Designing a minibinder against arsenate reductase from Facklamia

How does a small helical protein grip a surface rich in carboxylates? This site on Facklamia arsenate reductase mixes glutamates and aspartates with exposed backbone and a few nonpolar side chains, and a binder must compete with water for every polar group it covers.

Target sequence: MLKIYGLKQCSTCQKVIKLMQSEGFELSPMIDIRQEPPTIEELERVYQSYEGHIRKMLNTSGQAYRDLNLKNRLEDLSKDEVFTLMLEDGMLIKRPLILDNEKGSAGSNIKQLKQIWSI

Starting minibinder, 74 residues: NNEEEDAGLTAAQFRARAERALAAFFRYLARYERWRQENPGASLESDAARRWQRNLAQLLAIHLRYLRQYLRHQ

Predicted starting complex, target first:
């Protein structure tokens, strides 16, 4: 059973859900990432799945990313500071965020999904 | 994890990080308080309330970690 955060009207989220289901994964009902942000422990799992490449977790094309000027600030922020920003605004997180008990993925990059979920 | 990011930081940098973490904790606490007002029937032991409480605890732990490092590097 995979846990999933996203937005109901996100077409990217629905595409990834269909892919994961077609590969035999079961997903719990999607949690609204704005209303119920991921825990720091969950964000840490995804961070480790990306081997510390935190930009892969960030919605760099989004308004929240631009409003915080993260393009120019990210190198000066610690992992925990970035997680803190993600908790404060779930729109900073790539959607969908998908987790099991050990690992997770953010977004819809097919190469990343295949690598993390052994597809 | 944290040890690599903490290497070479000054006391002033630890203090600044501790201050930012505490500010984030209080902003998150205000959001939790608003959520409680909007969800008065939700138990403090509900899954949703526990998620808020876990994140608050983790933000406070981040603050305390940086504060401890600041005190060690004075």
């Amino acid at each position: 059973m995979l846990k999933i955060y996203g937005l109901k009207q996100c077409s990217t989220c629905q595409k990834v859900i269909k892919l994961m289901q077609s590969e035999g994964f079961e997903l719990s009902p999607m949690i609204d990432i704005r209303q119920e942000p991921p825990t720091i422990e969950e964000l840490e799992r995804v961070y480790q799945s990306y081997e510390g490449h935190i930009r892969k977790m960030l919605n760099t094309s989004g308004q929240a990313y631009r409003d915080l000027n993260l393009k120019n600030r990210l190198e000066d922020l610690s992992k925990d500071e970035v997680f803190t920003l993600m908790l404060e605004d779930g729109m900073l997180i790539k959607r969908p965020l998908i987790l099991d008990n050990e690992k997770g993925s953010a977004g819809s990059n097919i190469k990343q999904l295949k690598q993390i979920w052994s597809i | 994890n944290n040890e690599e990011e903490d290497a070479g930081l000054t006391a002033a940098q630890f203090r600044a990080r501790a201050e930012r973490a505490l500010a984030a904790f209080f902003r998150y606490l205000a959001r939790y308080e608003r959520w409680r007002q909007e969800n008065p029937g939700a138990s403090l032991e509900s899954d949703a309330a526990r998620r808020w409480q876990r994140n608050l605890a983790q933000l406070l732990a981040i603050h305390l970690r940086y504060l401890r490092q600041y005190l060690r590097h004075q």

Every structure and every effect on binding here is computed rather than measured. Each mutant is built on, and compared with, the best design so far, called the working design.

1. Is the binder with Gln58 to Lys a weaker or stronger partner for the target? Result: Stronger, the prediction says. On the binder's third helix, Gln58 rests against target Ile40 and hydrogen-bonds to its backbone. Lysine gives up that bond, keeps the packing and reaches target Glu41 to form a salt bridge. The charge pair probably outweighs both the lost bond and the packing that binder Arg31 loses against target Glu88. Lys58 is carried forward.

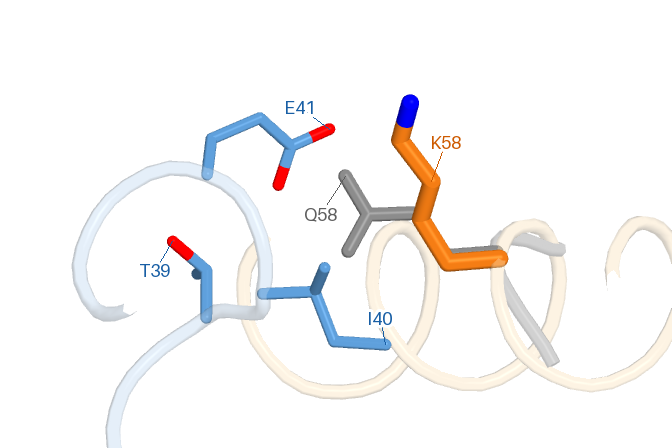
Gln58 to Lys near target Thr39, Ile40 and Glu41, with the old side chain gray, the new one orange and target residues blue. The close-ups each come from a single predicted structure, whose polar contacts are dashed; the text goes by what most predictions agree on, which may be fewer bonds.

2. Judge the Glu5 to Gln mutant: does predicted binding drop? Result: No, it holds steady. In the first helix, either residue lies against target Ser78 and Lys79 and hydrogen-bonds to the latter's backbone. These contacts apparently need no negative charge. The working design keeps Glu5.

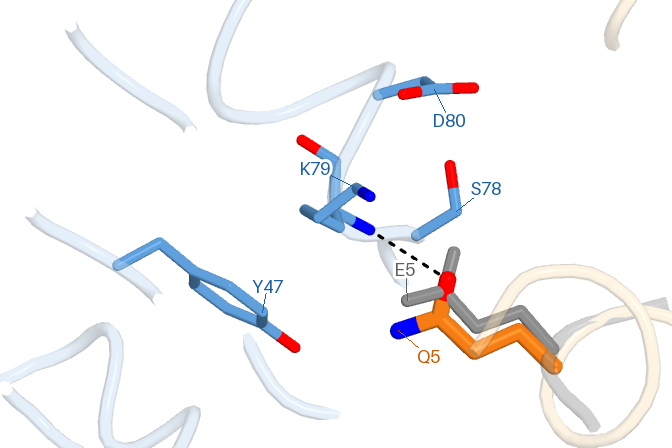
Glu5 to Gln beside target Ser78, Lys79 and Asp80.

3. In modelled binding, is Lys58 to Arg an improvement or a regression? Result: An improvement. Arginine packs against target Ile40 and Glu41 and pairs with the glutamate, just as lysine does. Its broad guanidinium group may meet the carboxylate at a better angle, though the contacts alone do not explain the gain. Arg58 joins the working design.

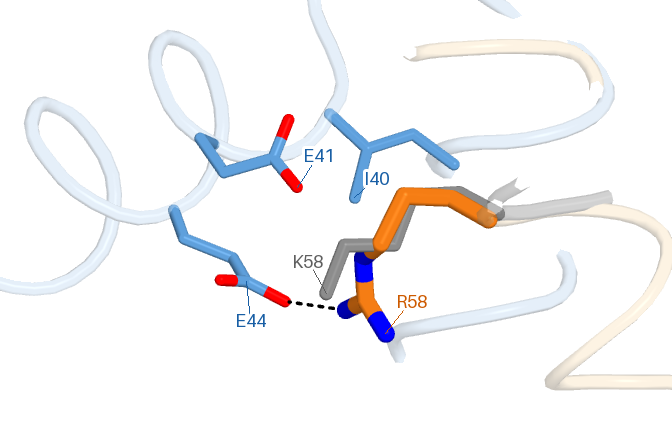
Lys58 to Arg with target Ile40, Glu41 and Glu44.

4. Does Ile62 to His make a weaker or stronger partner? Result: Weaker, as modelled. Both side chains sit on the third helix against target Asp80. With the contact unchanged, the cause is uncertain; perhaps the polar ring sheds water without earning a hydrogen bond in return. Ile62 stays.

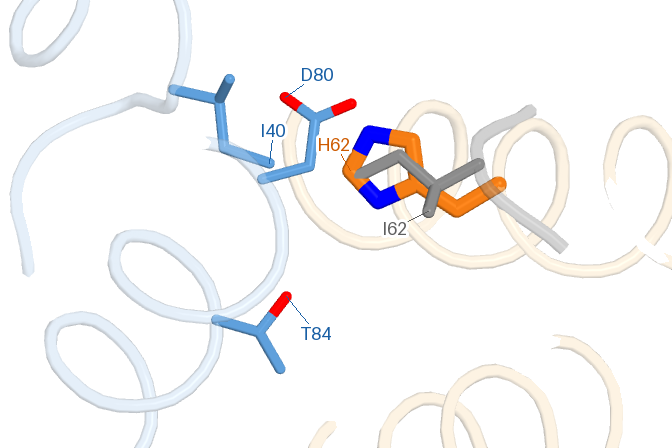
Ile62 to His among target Ile40, Asp80 and Thr84.

5. Consider Arg27 to Ser: does computed binding fall? Result: No, it stays about level. The short serine loses the salt bridge from the second helix to target Glu88, and binder Tyr28 slips off target Pro37. That bridge seems to add little, as often happens when water competes for both charges. The swap is not adopted.

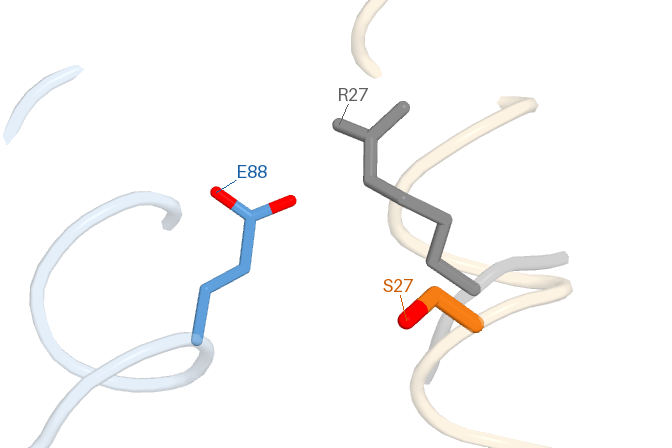
Arg27 to Ser opposite target Glu88.

6. Are Asn1 to Tyr, Ala24 to His, Arg27 to Asn and Arg58 to Lys together an improvement or a regression? Result: A large predicted regression. The mutant cannot be placed reliably on the target, so its contacts are unknown. Beforehand, binder Asn1 has no lasting contact, Ala24 grazes target Thr84 and Glu88, and the arginines pair with target Glu88 and Glu41. Histidine might crowd the alanine's space, and Lys58 reverses an earlier gain, but no single swap can be blamed. None is kept.

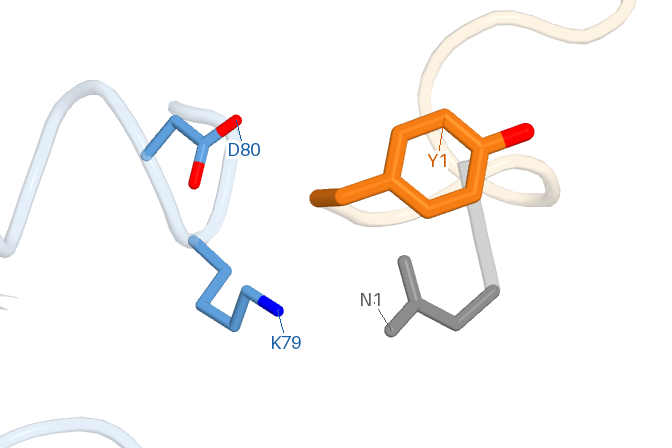
Asn1 to Tyr near target Lys79 and Asp80, with the mutant laid onto the earlier design's pose.

7. Do Ala48 to Glu, Asn55 to Gly, Leu59 to Asn and Arg65 to Met make a weaker or stronger partner? Result: Far weaker, by prediction. No trustworthy bound arrangement emerges. In the working design, these third-helix residues respectively brush target Glu36, hydrogen-bond to the backbone of target Pro38 and Ile40, lean on target Thr84 and pair with target Asp80. Charge repulsion, lost bonds, poorer packing and a helix loosened by glycine could all contribute. The set is discarded.

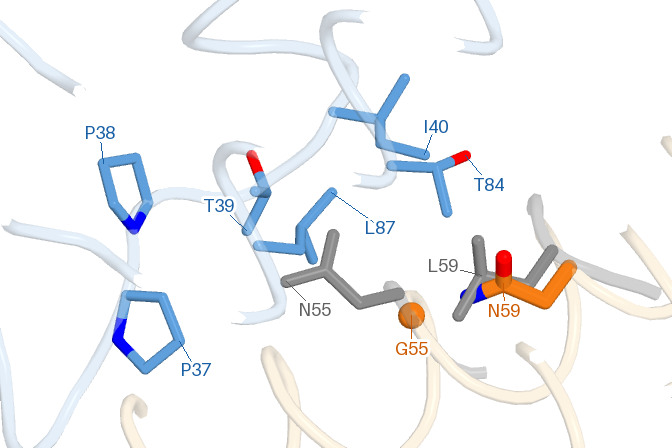
Asn55 to Gly and Leu59 to Asn, overlaid on the earlier design's pose, near target Pro38, Ile40, Thr84 and Leu87.

8. Judge Tyr28 to Phe: does predicted binding drop? Result: No, it climbs sharply. Either ring extends from the second helix to target Pro37 and Leu87, and the only chemical difference is a hydroxyl. Burying that group without a hydrogen-bond partner is costly, so phenylalanine probably suits this nonpolar patch better. Phe28 is carried forward.

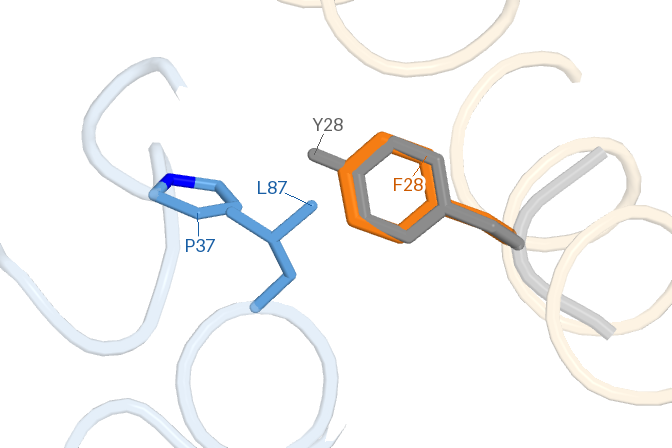
Tyr28 to Phe against target Pro37 and Leu87.

9. Is Arg54 to Lys an improvement or a regression? Result: Neither; its computed binding is on par. On the third helix, Arg54 pairs with target Glu41, whereas lysine only skims target Thr39. Binder Arg58 also loses its hold on target Glu41, and binder Glu5 its packing against target Lys79. The contacts do not explain why this costs so little, a warning against leaning too hard on any one salt bridge. Arg54 remains.

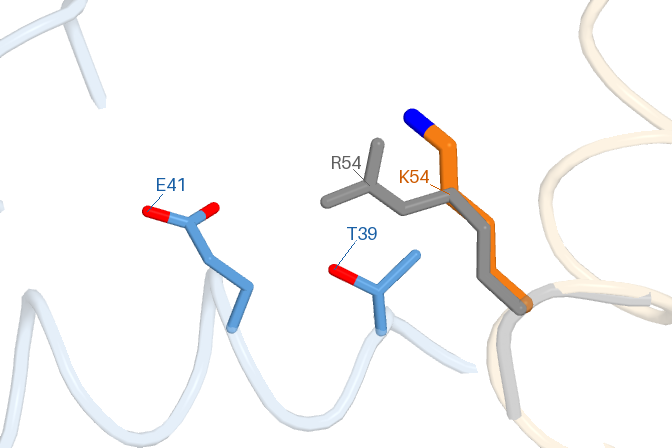
Arg54 to Lys near target Thr39 and Glu41.

10. Is the Ala57 to Arg mutant a weaker or stronger partner? Result: Apparently neither, in the prediction. Neither residue at this third-helix position engages the target steadily, although binder Glu5 stops packing against target Lys79. Extra positive charge seems of little use without a partner. Ala57 stays.

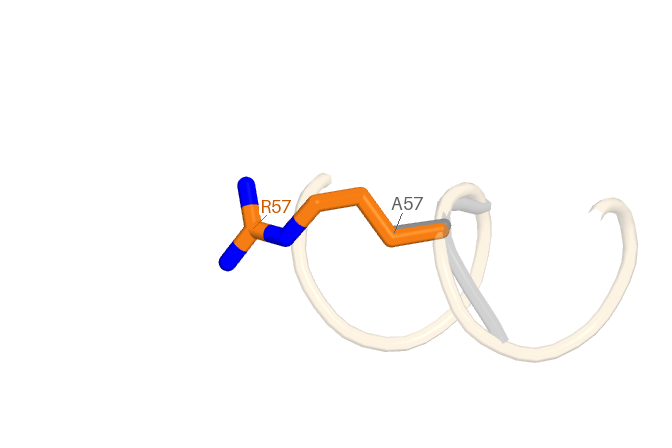
Ala57 to Arg, with no target residue close enough to be drawn.

11. Take Asn55 to Tyr: does modelled binding drop? Result: Yes, steeply. Asparagine hydrogen-bonds to the backbone of target Pro38 and Ile40 while nestling against target Thr39 and Leu87. With tyrosine, the binder's placement becomes uncertain. The bulky ring presumably can neither fit this space nor reproduce the amide's bonds. Asn55 is retained.

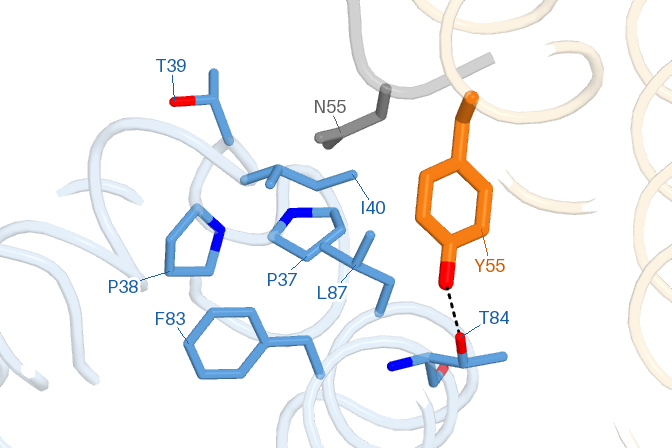
Asn55 to Tyr among target Pro38, Thr39, Ile40 and Leu87.

12. In predicted binding, is Arg58 to Trp an improvement or a regression? Result: A regression. Tryptophan still touches target Ile40 and spreads onto target Asp80, Phe83, Thr84 and Leu87, but abandons target Glu41. Since lysine and arginine both improve on glutamine here, a long cation appears more useful than wider packing. Arg58 stays.

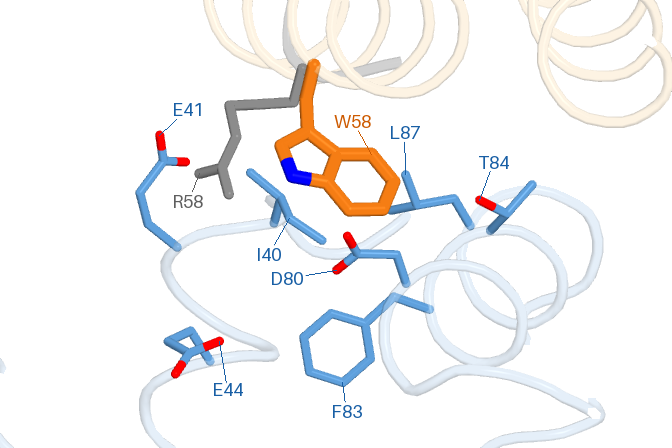
Arg58 to Trp with target Ile40, Glu41, Asp80, Phe83, Thr84 and Leu87.

13. Does Arg31 to Trp give a weaker or stronger partner? Result: Much weaker, as computed. From the second helix, arginine hydrogen-bonds to the backbone of target Leu87. Tryptophan instead lies against target Gln35, Pro37 and Glu88. The lost bond may matter, or the rigid indole may simply fit this largely polar spot worse than a flexible cation. The swap is dropped.

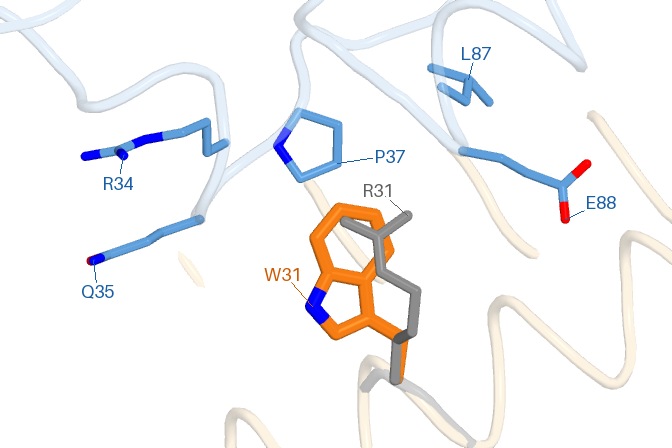
Arg31 to Trp near target Gln35, Pro37, Leu87 and Glu88.

14. Judge Glu5 to Gln, Asp6 to Glu, Arg31 to Lys and Tyr70 to His together: does predicted binding drop? Result: No, it climbs. Gln5 leaves target Lys79, hydrogen-bonds to the backbone of target Glu75, Asp76 and Ser78, and packs against target Leu77 and Ser78. Glu6 reaches target Ser78, which the shorter aspartate does not, and binder Asn2 gains hydrogen bonds to target Lys79 and Asp80. Lys31 trades the bond to target Leu87 for packing against target Glu88, while binder position 70 stays out of contact. A better-seated first helix is a plausible cause, but no swap earns individual credit, and Gln5 alone is neutral in mutant 2. All four are carried forward.

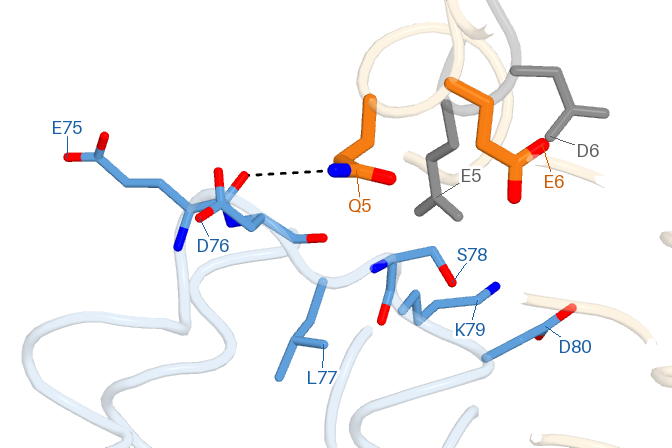
Glu5 to Gln and Asp6 to Glu along the target stretch from Glu75 to Asp80.

15. Is Arg51 to Tyr an improvement or a regression? Result: A large regression in modelled binding. On the third helix, arginine pairs with target Glu36 and touches target Thr39, despite the like charge of target Lys3 nearby. Tyrosine packs against target Glu36, Pro37 and Thr39 and bonds to the proline's backbone, but cannot form the salt bridge. Binder Asn2 also loses its backbone bonds to target Lys79 and Asp80, while binder Gln5 gains a bond to that lysine. The new contacts apparently cannot repay these losses. Arg51 stays.

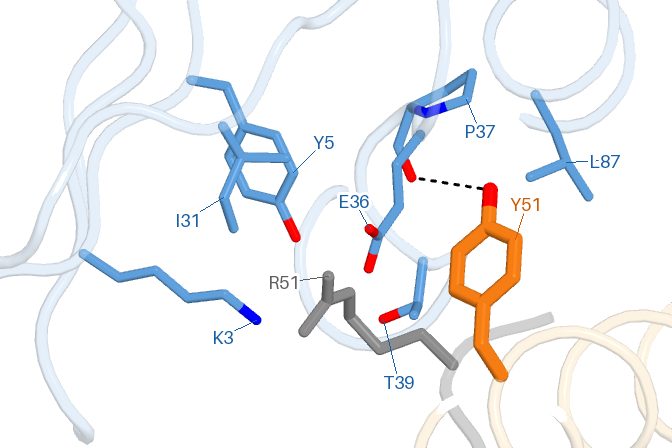
Arg51 to Tyr among target Lys3, Glu36, Pro37 and Thr39.

16. On the present working design, does Arg54 to Lys make a weaker or stronger partner? Result: Neither, by prediction. Here neither side chain holds a lasting target contact, which probably explains the indifference. Binder Gln5 loses its bond to the backbone of target Glu75 at no evident cost. Arg54 remains.

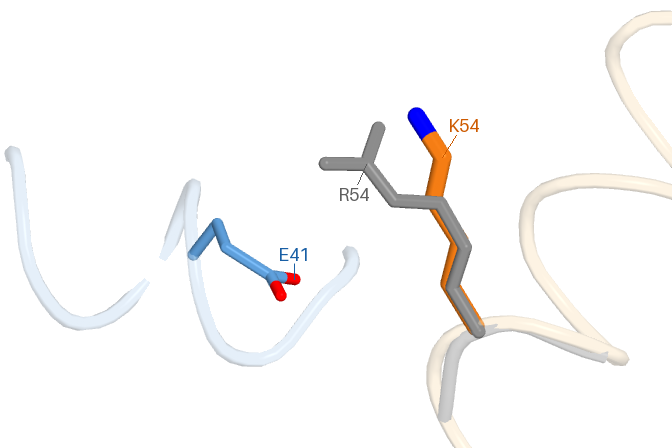
Arg54 to Lys with target Glu41.

17. Consider Trp52 to Ile: does computed binding drop? Result: Yes, by a wide margin. Tryptophan reaches from the third helix to target Pro37, and the smaller isoleucine loses touch. Elsewhere, binder Arg51 settles against target Tyr5 and Ile31, and binder Gln5 gives up target Glu75, Asp76 and Leu77 for Lys79. Such distant changes suggest that the ring helps position the whole binder. Trp52 is kept.

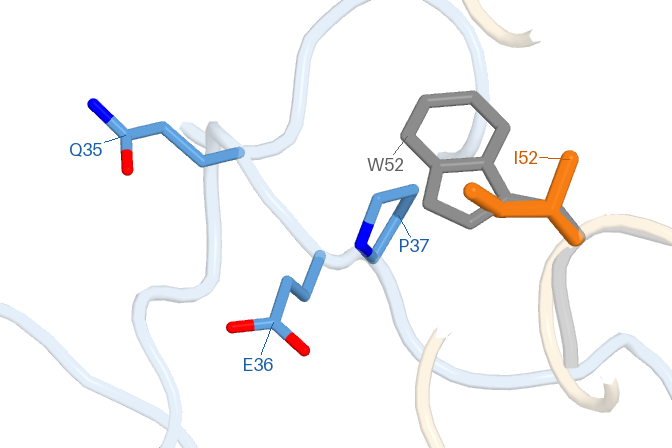
Trp52 to Ile beside target Gln35, Glu36 and Pro37.

The best design overall is mutant 14, which differs from the start by Glu5 to Gln, Asp6 to Glu, Tyr28 to Phe, Arg31 to Lys, Gln58 to Arg and Tyr70 to His. Its interface is modelled with confidence, and its predicted binding is far better than the starting design's.

Final sequence: NNEEQEAGLTAAQFRARAERALAAFFRFLAKYERWRQENPGASLESDAARRWQRNLARLLAIHLRYLRQHLRHQ

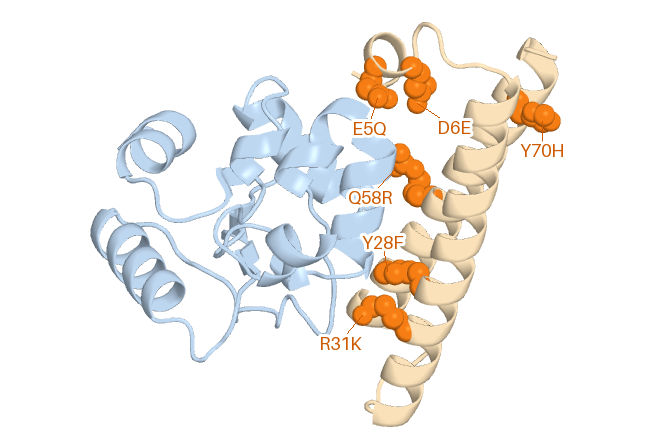
The whole final complex, with the target pale blue, the binder pale orange and side chains that differ from the start as orange spheres.

So what does this target want from a binder? Around target Pro37 and Leu87, the predictions favor aromatic packing from binder Phe28 and Trp52, beside a compact amide, Asn55, that bonds to the target's backbone. They favor arginines at binder positions 51 and 58, facing target Glu36 and Glu41, and isoleucine over histidine at 62. Polar first-helix contacts along target Glu75 to Asp80 also look useful, though that evidence comes from combined swaps. Binder positions 27, 54 and 57 tolerate the single swaps tried. The predictions disfavor a ring hydroxyl at 28, a smaller aliphatic residue at 52, and bulky aromatics at 31, 51, 55 or 58, even where these touch more of the target.